Client: How does a binder grip a surface where greasy side chains sit among acidic and polar ones?

Consultant: It has to cover the greasy patches while supplying partners for any polar groups it buries. Here that surface is a helix and neighbouring strands of type II secretion system protein I from Serratia marcescens.

Client: The target sequence is: MRSLSAIEAKTVALWVADNQLTLLQLDPRPPTLAWHSGTTVMAGETWHWRYRGRETSDAGMRAIAIEVRRDPQDRNALVEMLTYRALP

The starting minibinder is: SKKRKAIKKAVKKLRDAVKNGEPASVIKKLAEDYLKLVKGNPLLERKAKQIIFLAKKGLSKEDLLYVIQLIELIEKYEDIKAFLPGLGINPNQ

Modelled complex:
């Protein structure tokens, strides 16, 4: 199995984040404000993600923030993404 | 509808090609065909582009099937507006 370059790693981490946000957009239950953690295997690597809901100024809307790391102990995420969804 | 049927057929072709271990060039072409069919849907466009990238890198069958599974899930939820159309703010990758 071939290792990923630094640029390739960031690209794959972006895809991991985008795919997790896709699942969260499609889940009928909006995420809570607590951090939720998990892993995804992609491109021969284990990617550590965490997400949470965040309040916005619009009571009908919740932000979803996600962070992706290769090493869960890294202080800085390799990728951070934000999206929004409507609340029921 | 005719477009919905064409899209579903394209997804099936793509999934079958991946399951059968077809060459990366075949998977890439099928993903490009799918990308054309879903033009105007940023979420599905991004998933098609992921498959093209993964096929070019020679990545595993499991990785490709995962992204295809996400496509199938998105298409199932399309009729119920499964995401925020007016405020879906993060289309870029």
């Amino acid at each position: 199995m071939r290792s990923l370059s630094a640029i390739e790693a960031k690209t794959v981490a972006l895809w991991v984040a985008d795919n997790q946000l896709t699942l969260l957009q499609l889940d009928p239950r909006p995420p809570t404000l607590a951090w939720h953690s998990g892993t995804t295997v992609m491109a021969g690597e284990t990617w550590h993600w965490r997400y949470r809901g965040r309040e916005t100024s619009d009571a009908g809307m919740r932000a979803i923030a996600i962070e992706v790391r290769r090493d869960p102990q890294d202080r800085n995420a390799l990728v951070e993404m934000l999206t929004y969804r409507a609340l029921p | 509808s005719k477009k919905r049927k064409a899209i579903k057929k394209a997804v099936k072709k793509l999934r079958d090609a991946v399951k059968n271990g077809e060459p990366a060039s075949v998977i890439k072409k099928l993903a490009e065909d799918y990308l054309k069919l879903v033009k105007g849907n940023p979420l599905l466009e991004r998933k098609a582009k992921q498959i093209i990238f993964l096929a070019k890198k020679g990545l595993s069958k499991e990785d490709l099937l995962y992204v295809i599974q996400l496509i199938e899930l998105i298409e199932k939820y399309e009729d119920i507006k499964a995401f925020l159309p007016g405020l879906g703010i993060n289309p870029n990758q």

Consultant: Its third and fourth helices face the target. Every structure and outcome we discuss is computed by a model, not measured. Each mutant is compared with the reference, meaning the best design so far.

Client: What about serine in place of the binder's Leu70 and valine in place of Tyr77?

Consultant: That is predicted to be very damaging. In helix 4, Leu70 rests against the target's Asn19 and Leu23, and Tyr77 against its Leu26. The mutant cannot be docked reliably, perhaps because smaller side chains leave those leucines uncovered.

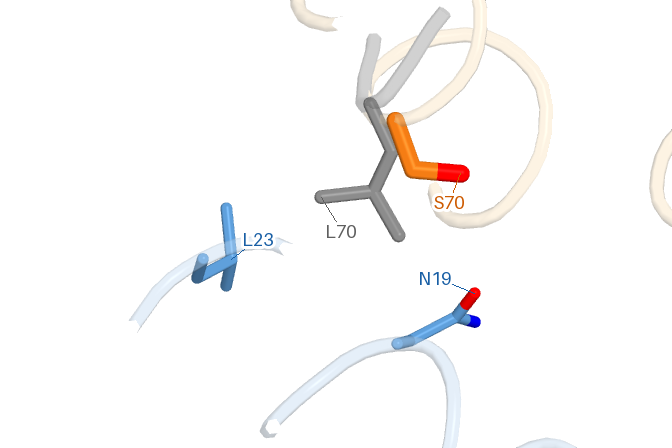
Serine in place of Leu70 near target Asn19 and Leu23, with the old side chain gray, the new one orange and target residues blue. Dashes in these pictures mark polar contacts in a single prediction; the description keeps to bonds found in a majority of the models.

Client: Valine in place of Ile51, with threonine in place of Val67?

Consultant: It comes out behind in the prediction. Ile51 has no consistent target contact, and Val67 only grazes the target's Asn19 and Met42. Those contacts hardly explain why the docking becomes uncertain, though both swaps might loosen the binder's own core.

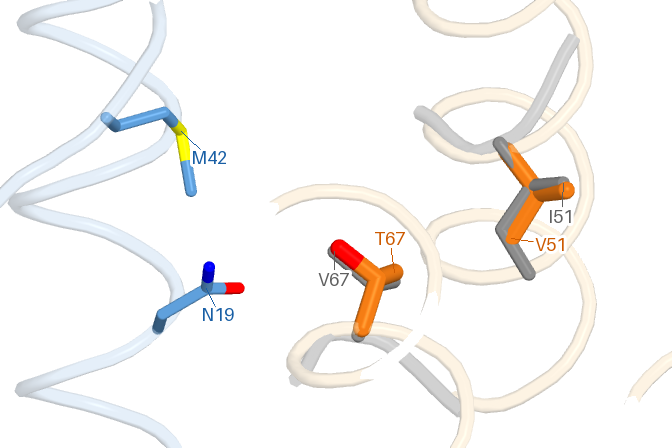
Threonine in place of Val67 and valine in place of Ile51, with target Asn19 and Met42.

Client: Leucine in place of Tyr66 and lysine in place of Asn90?

Consultant: The pair is expected to hurt, and gives no dependable complex. Tyr66, in helix 4, lies against the target's Asn19 and Met42 and hydrogen-bonds to its Gln20, a bond leucine's side chain cannot make. Asn90, in a loop, has no regular partner on the target.

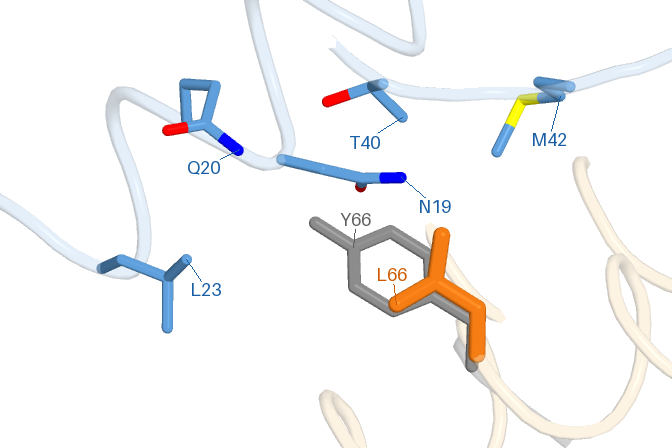
Leucine in place of Tyr66, with target Asn19, Gln20, Leu23, Thr40 and Met42.

Client: Methionine in place of Leu43 and alanine in place of Lys47?

Consultant: These are predicted to impair binding. Both helix 3 positions touch the target's Thr22, and Lys47 also forms a salt bridge with its Asp18 and hydrogen bonds with its Asn19 and Thr22. Alanine has neither the charge nor the reach, which may be why the placement turns doubtful.

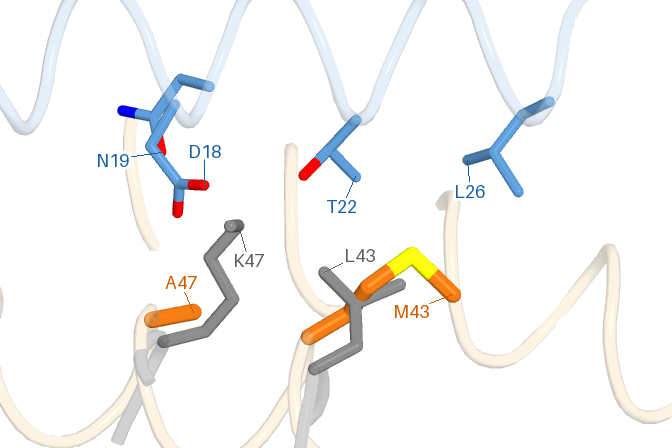
Alanine in place of Lys47 and methionine in place of Leu43, with target Asp18, Asn19, Thr22 and Leu26.

Client: Valine in place of both Tyr66 and Leu84?

Consultant: The mutant is predicted to be deleterious, and its position on the target is unclear. Loop residue Leu84 only brushes the target's Gln25, so losing tyrosine's ring and hydroxyl seems the likelier cause.

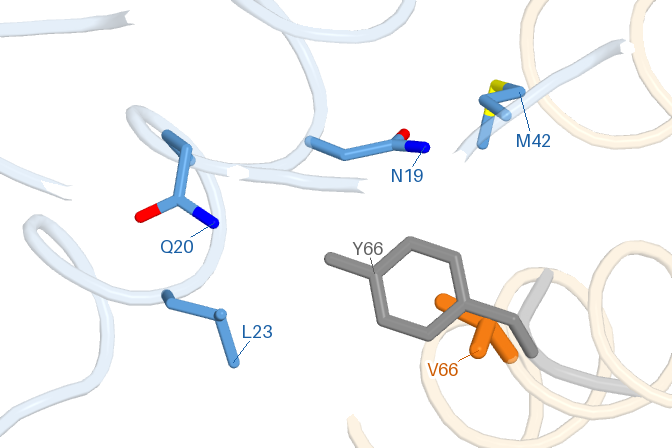
Valine in place of Tyr66, with target Asn19, Gln20, Leu23 and Met42.

Client: Serine in place of Gln50, with leucine in place of Tyr66?

Consultant: This falls far behind in the prediction, with no trustworthy docking. Gln50, in helix 3, leans on the target's Trp15 and hydrogen-bonds to its Asn19, and serine may be too short to do both. The drop exceeds that of the earlier Leu66 mutant, which hints that Gln50 matters.

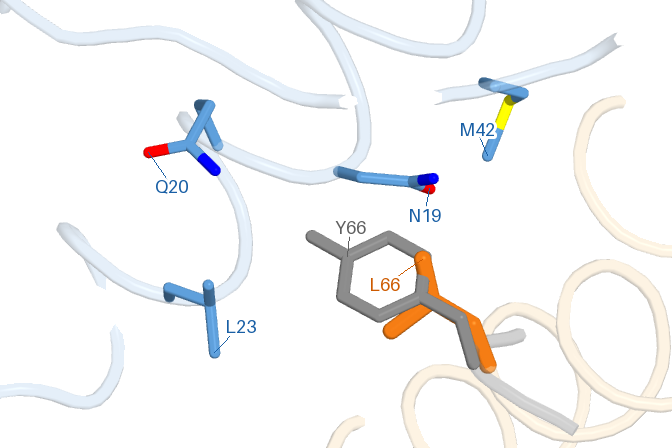
Leucine in place of Tyr66, with target Asn19, Gln20, Leu23 and Met42.

Client: Asparagine in place of Leu70 and alanine in place of Leu84?

Consultant: They are expected to hurt badly, and no convincing complex emerges. Asparagine is near leucine in size but, like serine, polar. That suggests the target's Leu23 prefers a greasy neighbour here, though both mutants carry a second swap.

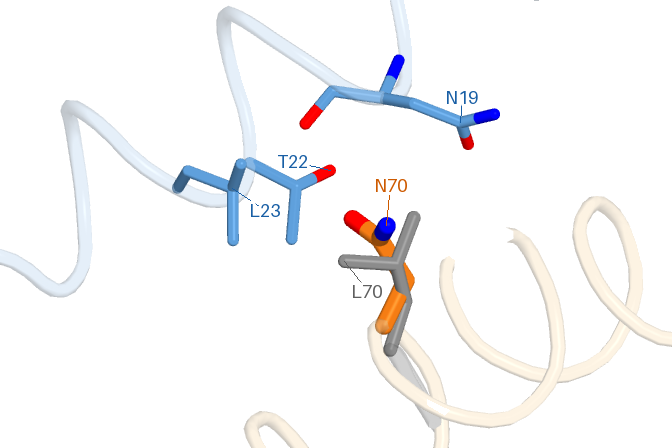
Asparagine in place of Leu70, with target Asn19, Thr22 and Leu23.

Client: Tyrosine in place of Lys47 and phenylalanine in place of Ile74?

Consultant: That is predicted to impair binding severely. Both original side chains touch the target's Thr22, where bulky rings may not fit, and tyrosine cannot form a salt bridge with its Asp18. The docking is too uncertain to tell which matters more.

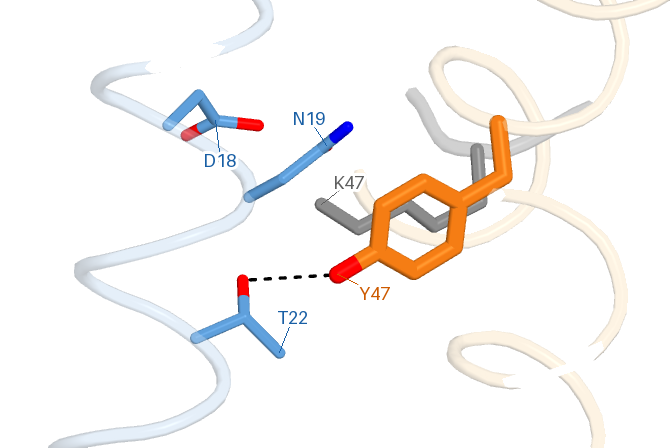
Tyrosine in place of Lys47, with target Asp18, Asn19 and Thr22.

Client: Alanine in place of Tyr66 and phenylalanine in place of Leu87?

Consultant: The prediction puts it behind, without a settled placement. Leu87, in a loop, has no lasting target contact. Leucine, valine and alanine at binder position 66 all accompany a decline, which points to a need for tyrosine's broad ring or its hydroxyl.

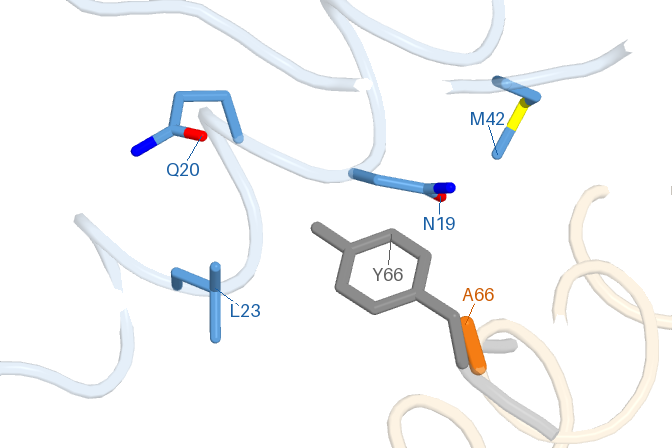
Alanine in place of Tyr66, with target Asn19, Gln20, Leu23 and Met42.

Client: Tyrosine in place of Phe53 and glycine in place of Asn90?

Consultant: These are predicted to be tolerated, roughly level with the reference, which stays. The helix 3 ring moves from the target's Thr11 and Val12 to its Trp15, apparently an even trade. Neither residue at binder position 90 holds a target contact.

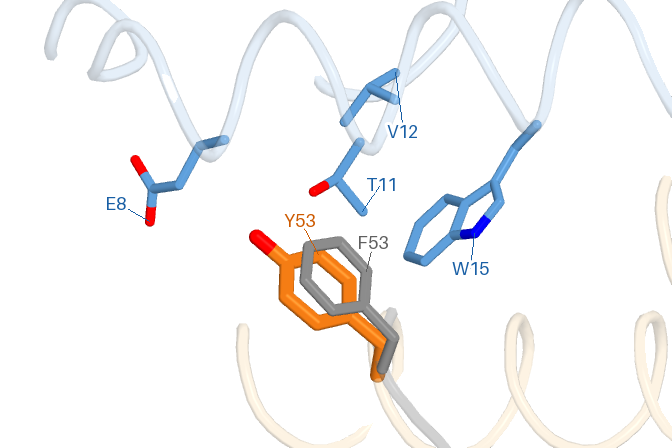
Tyrosine in place of Phe53, with target Glu8, Thr11, Val12 and Trp15.

Client: Lysine in place of Leu43 and alanine in place of Ile80?

Consultant: This comes out ahead in the prediction and becomes the reference. The binder shifts, and where Leu43 rested on the target's Thr22, lysine just skims its Gln25. Position 80, in helix 4, has no stable target contact before or after. The contacts do not explain the gain.

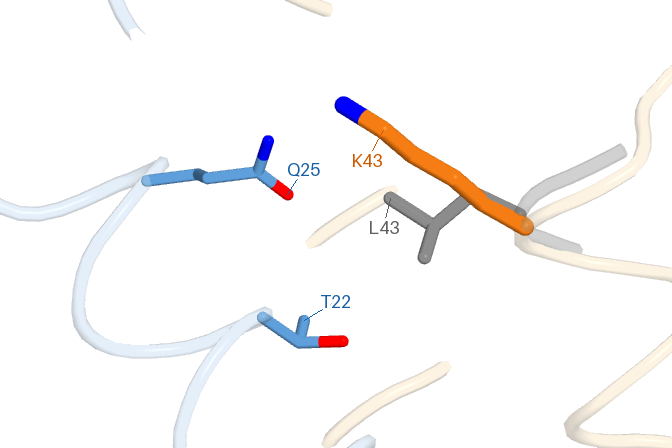
Lysine in place of Leu43, with target Thr22 and Gln25.

Client: Isoleucine in place of Leu65 and serine in place of Lys81?

Consultant: They are predicted to be highly beneficial, and both are carried forward. Neither helix 4 position engages the target, but the binder shifts again. Lys43 gains a salt bridge to the target's Asp18 and a hydrogen bond to its Thr22, and Phe53 reaches its Glu8. Meanwhile Lys47 loses its hydrogen bond to target Asn19, Tyr66 its packing against that residue, and Asp63 its packing against target Met42. The benefit is presumably indirect, through how the helices sit.

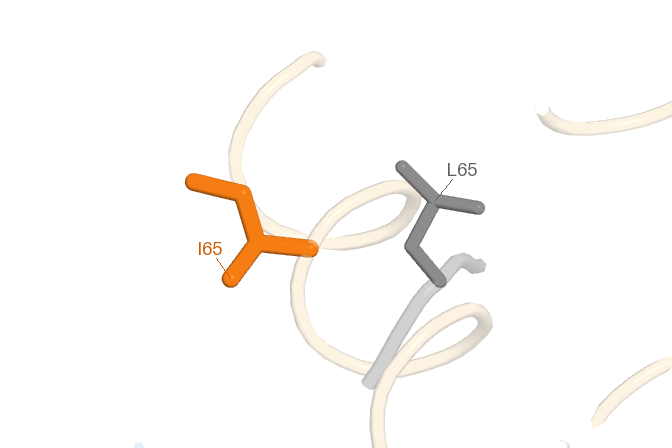
Isoleucine in place of Leu65, with the old binder overlaid on the new pose and no target residue near enough to draw.

Client: Alanine in place of Arg46 and serine in place of Gln50?

Consultant: That is predicted to be strongly deleterious. Helix 3 loses Arg46's salt bridge to the target's Asp18, and Ser50 still touches its Trp15 but drops the hydrogen bond to its Asn19. The binder's Ile89 also leaves target Leu26. Lys47 regains its bond to Asn19, apparently too little to compensate.

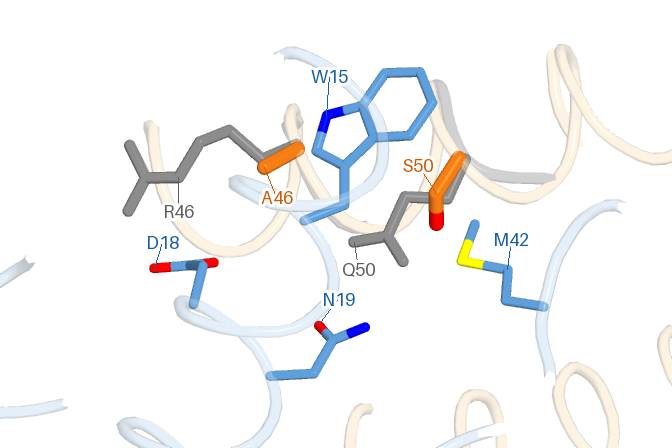
Serine in place of Gln50 and alanine in place of Arg46, with target Trp15, Asp18, Asn19 and Met42.

Client: Histidine in place of both Lys47 and Leu73?

Consultant: Binding is expected to suffer greatly. Shorter and mostly uncharged, His47 gives up the salt bridge to the target's Asp18 and the hydrogen bond to its Thr22. In helix 4, His73 keeps leucine's contacts with target Asn19 and Leu23 but loses Thr22, as does nearby Tyr77. Arg46 also stops nestling against Asp18, so the disruption seems to spread.

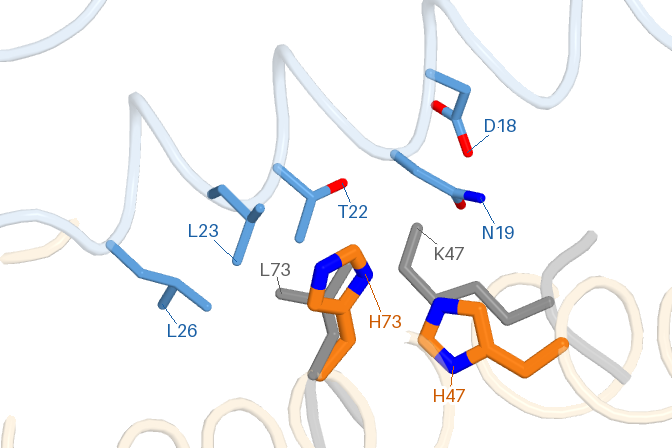
Histidine in place of Leu73 and Lys47, with target Asp18, Asn19, Thr22, Leu23 and Leu26.

Client: Alanine in place of Leu73 and phenylalanine in place of Tyr77?

Consultant: It lands well behind in the prediction. Ala73 only grazes the target's Leu23 and Leu26, and Phe77 leaves its Thr22 for a faint touch on Leu26. Arg46 and Phe53 lose some packing too. New contacts from Lys43 to target Gln25 and Leu70 to target Asn19 seem not to offset the thinner cover.

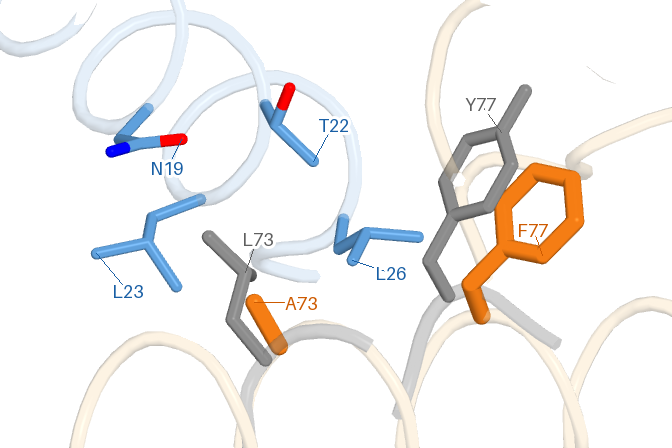
Alanine in place of Leu73 and phenylalanine in place of Tyr77, with target Asn19, Thr22, Leu23 and Leu26.

Client: Alanine in place of Arg46 and phenylalanine in place of Leu54?

Consultant: This is predicted to do serious damage, and the docking is unreliable. Arginine's charge is again removed from beside the target's Asp18. Leu54, in helix 3, fits against the target's Met42 and Ala43, where a larger ring may crowd. Either could be responsible.

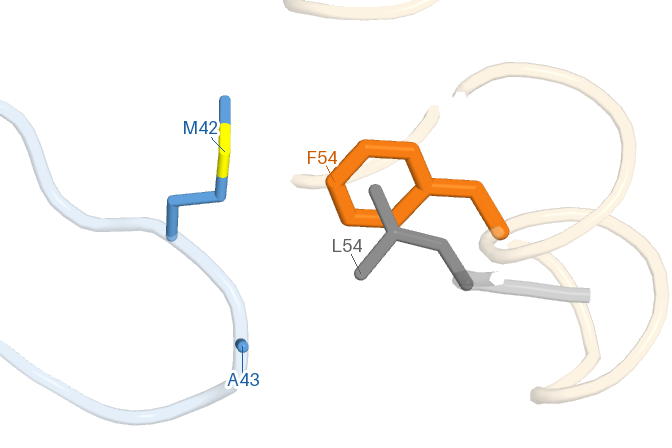
Phenylalanine in place of Leu54, with target Met42 and Ala43.

Client: Which design is best overall?

Consultant: The one carrying Lys43, Ile65, Ala80 and Ser81. It comes out far ahead of the start in the prediction, with a confidently modelled interface.

Its sequence is: SKKRKAIKKAVKKLRDAVKNGEPASVIKKLAEDYLKLVKGNPKLERKAKQIIFLAKKGLSKEDLIYVIQLIELIEKYEDASAFLPGLGINPNQ

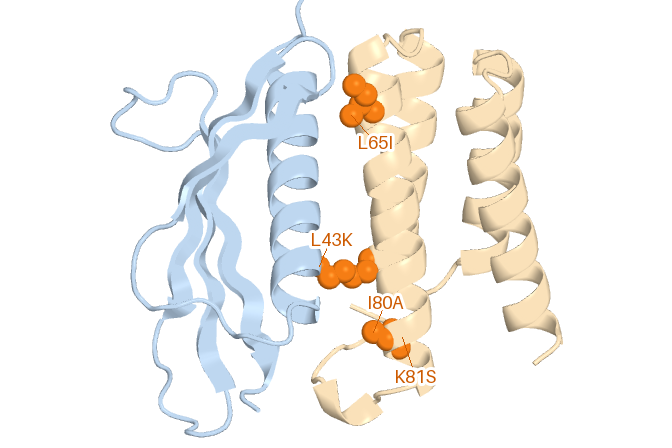
The final complex, with the target pale blue, the binder pale orange and side chains that differ from the start as orange spheres.

Client: What does this target want from a binder?

Consultant: The predictions favor long, positive side chains at binder positions 43, 46 and 47 around the target's Asp18, with Lys57 paired to its Glu8. They favor glutamine at 50 for the target's Trp15 and Asn19, and an aromatic ring at 53 near its Val12 and Trp15. Leu54 and Tyr66 cover target Met42, while Leu73 and Tyr77 cover target Thr22, with Leu73 also reaching Leu23.

They disfavor removing the charge at 46 or 47, shortening 50, 66 or 73, making 70 polar, and possibly adding bulk at 54 or 74. Since the swaps come in pairs, each preference is an inference. Positions off the interface deserve attention too, because the largest predicted gain comes from swaps that make no steady contact with the target.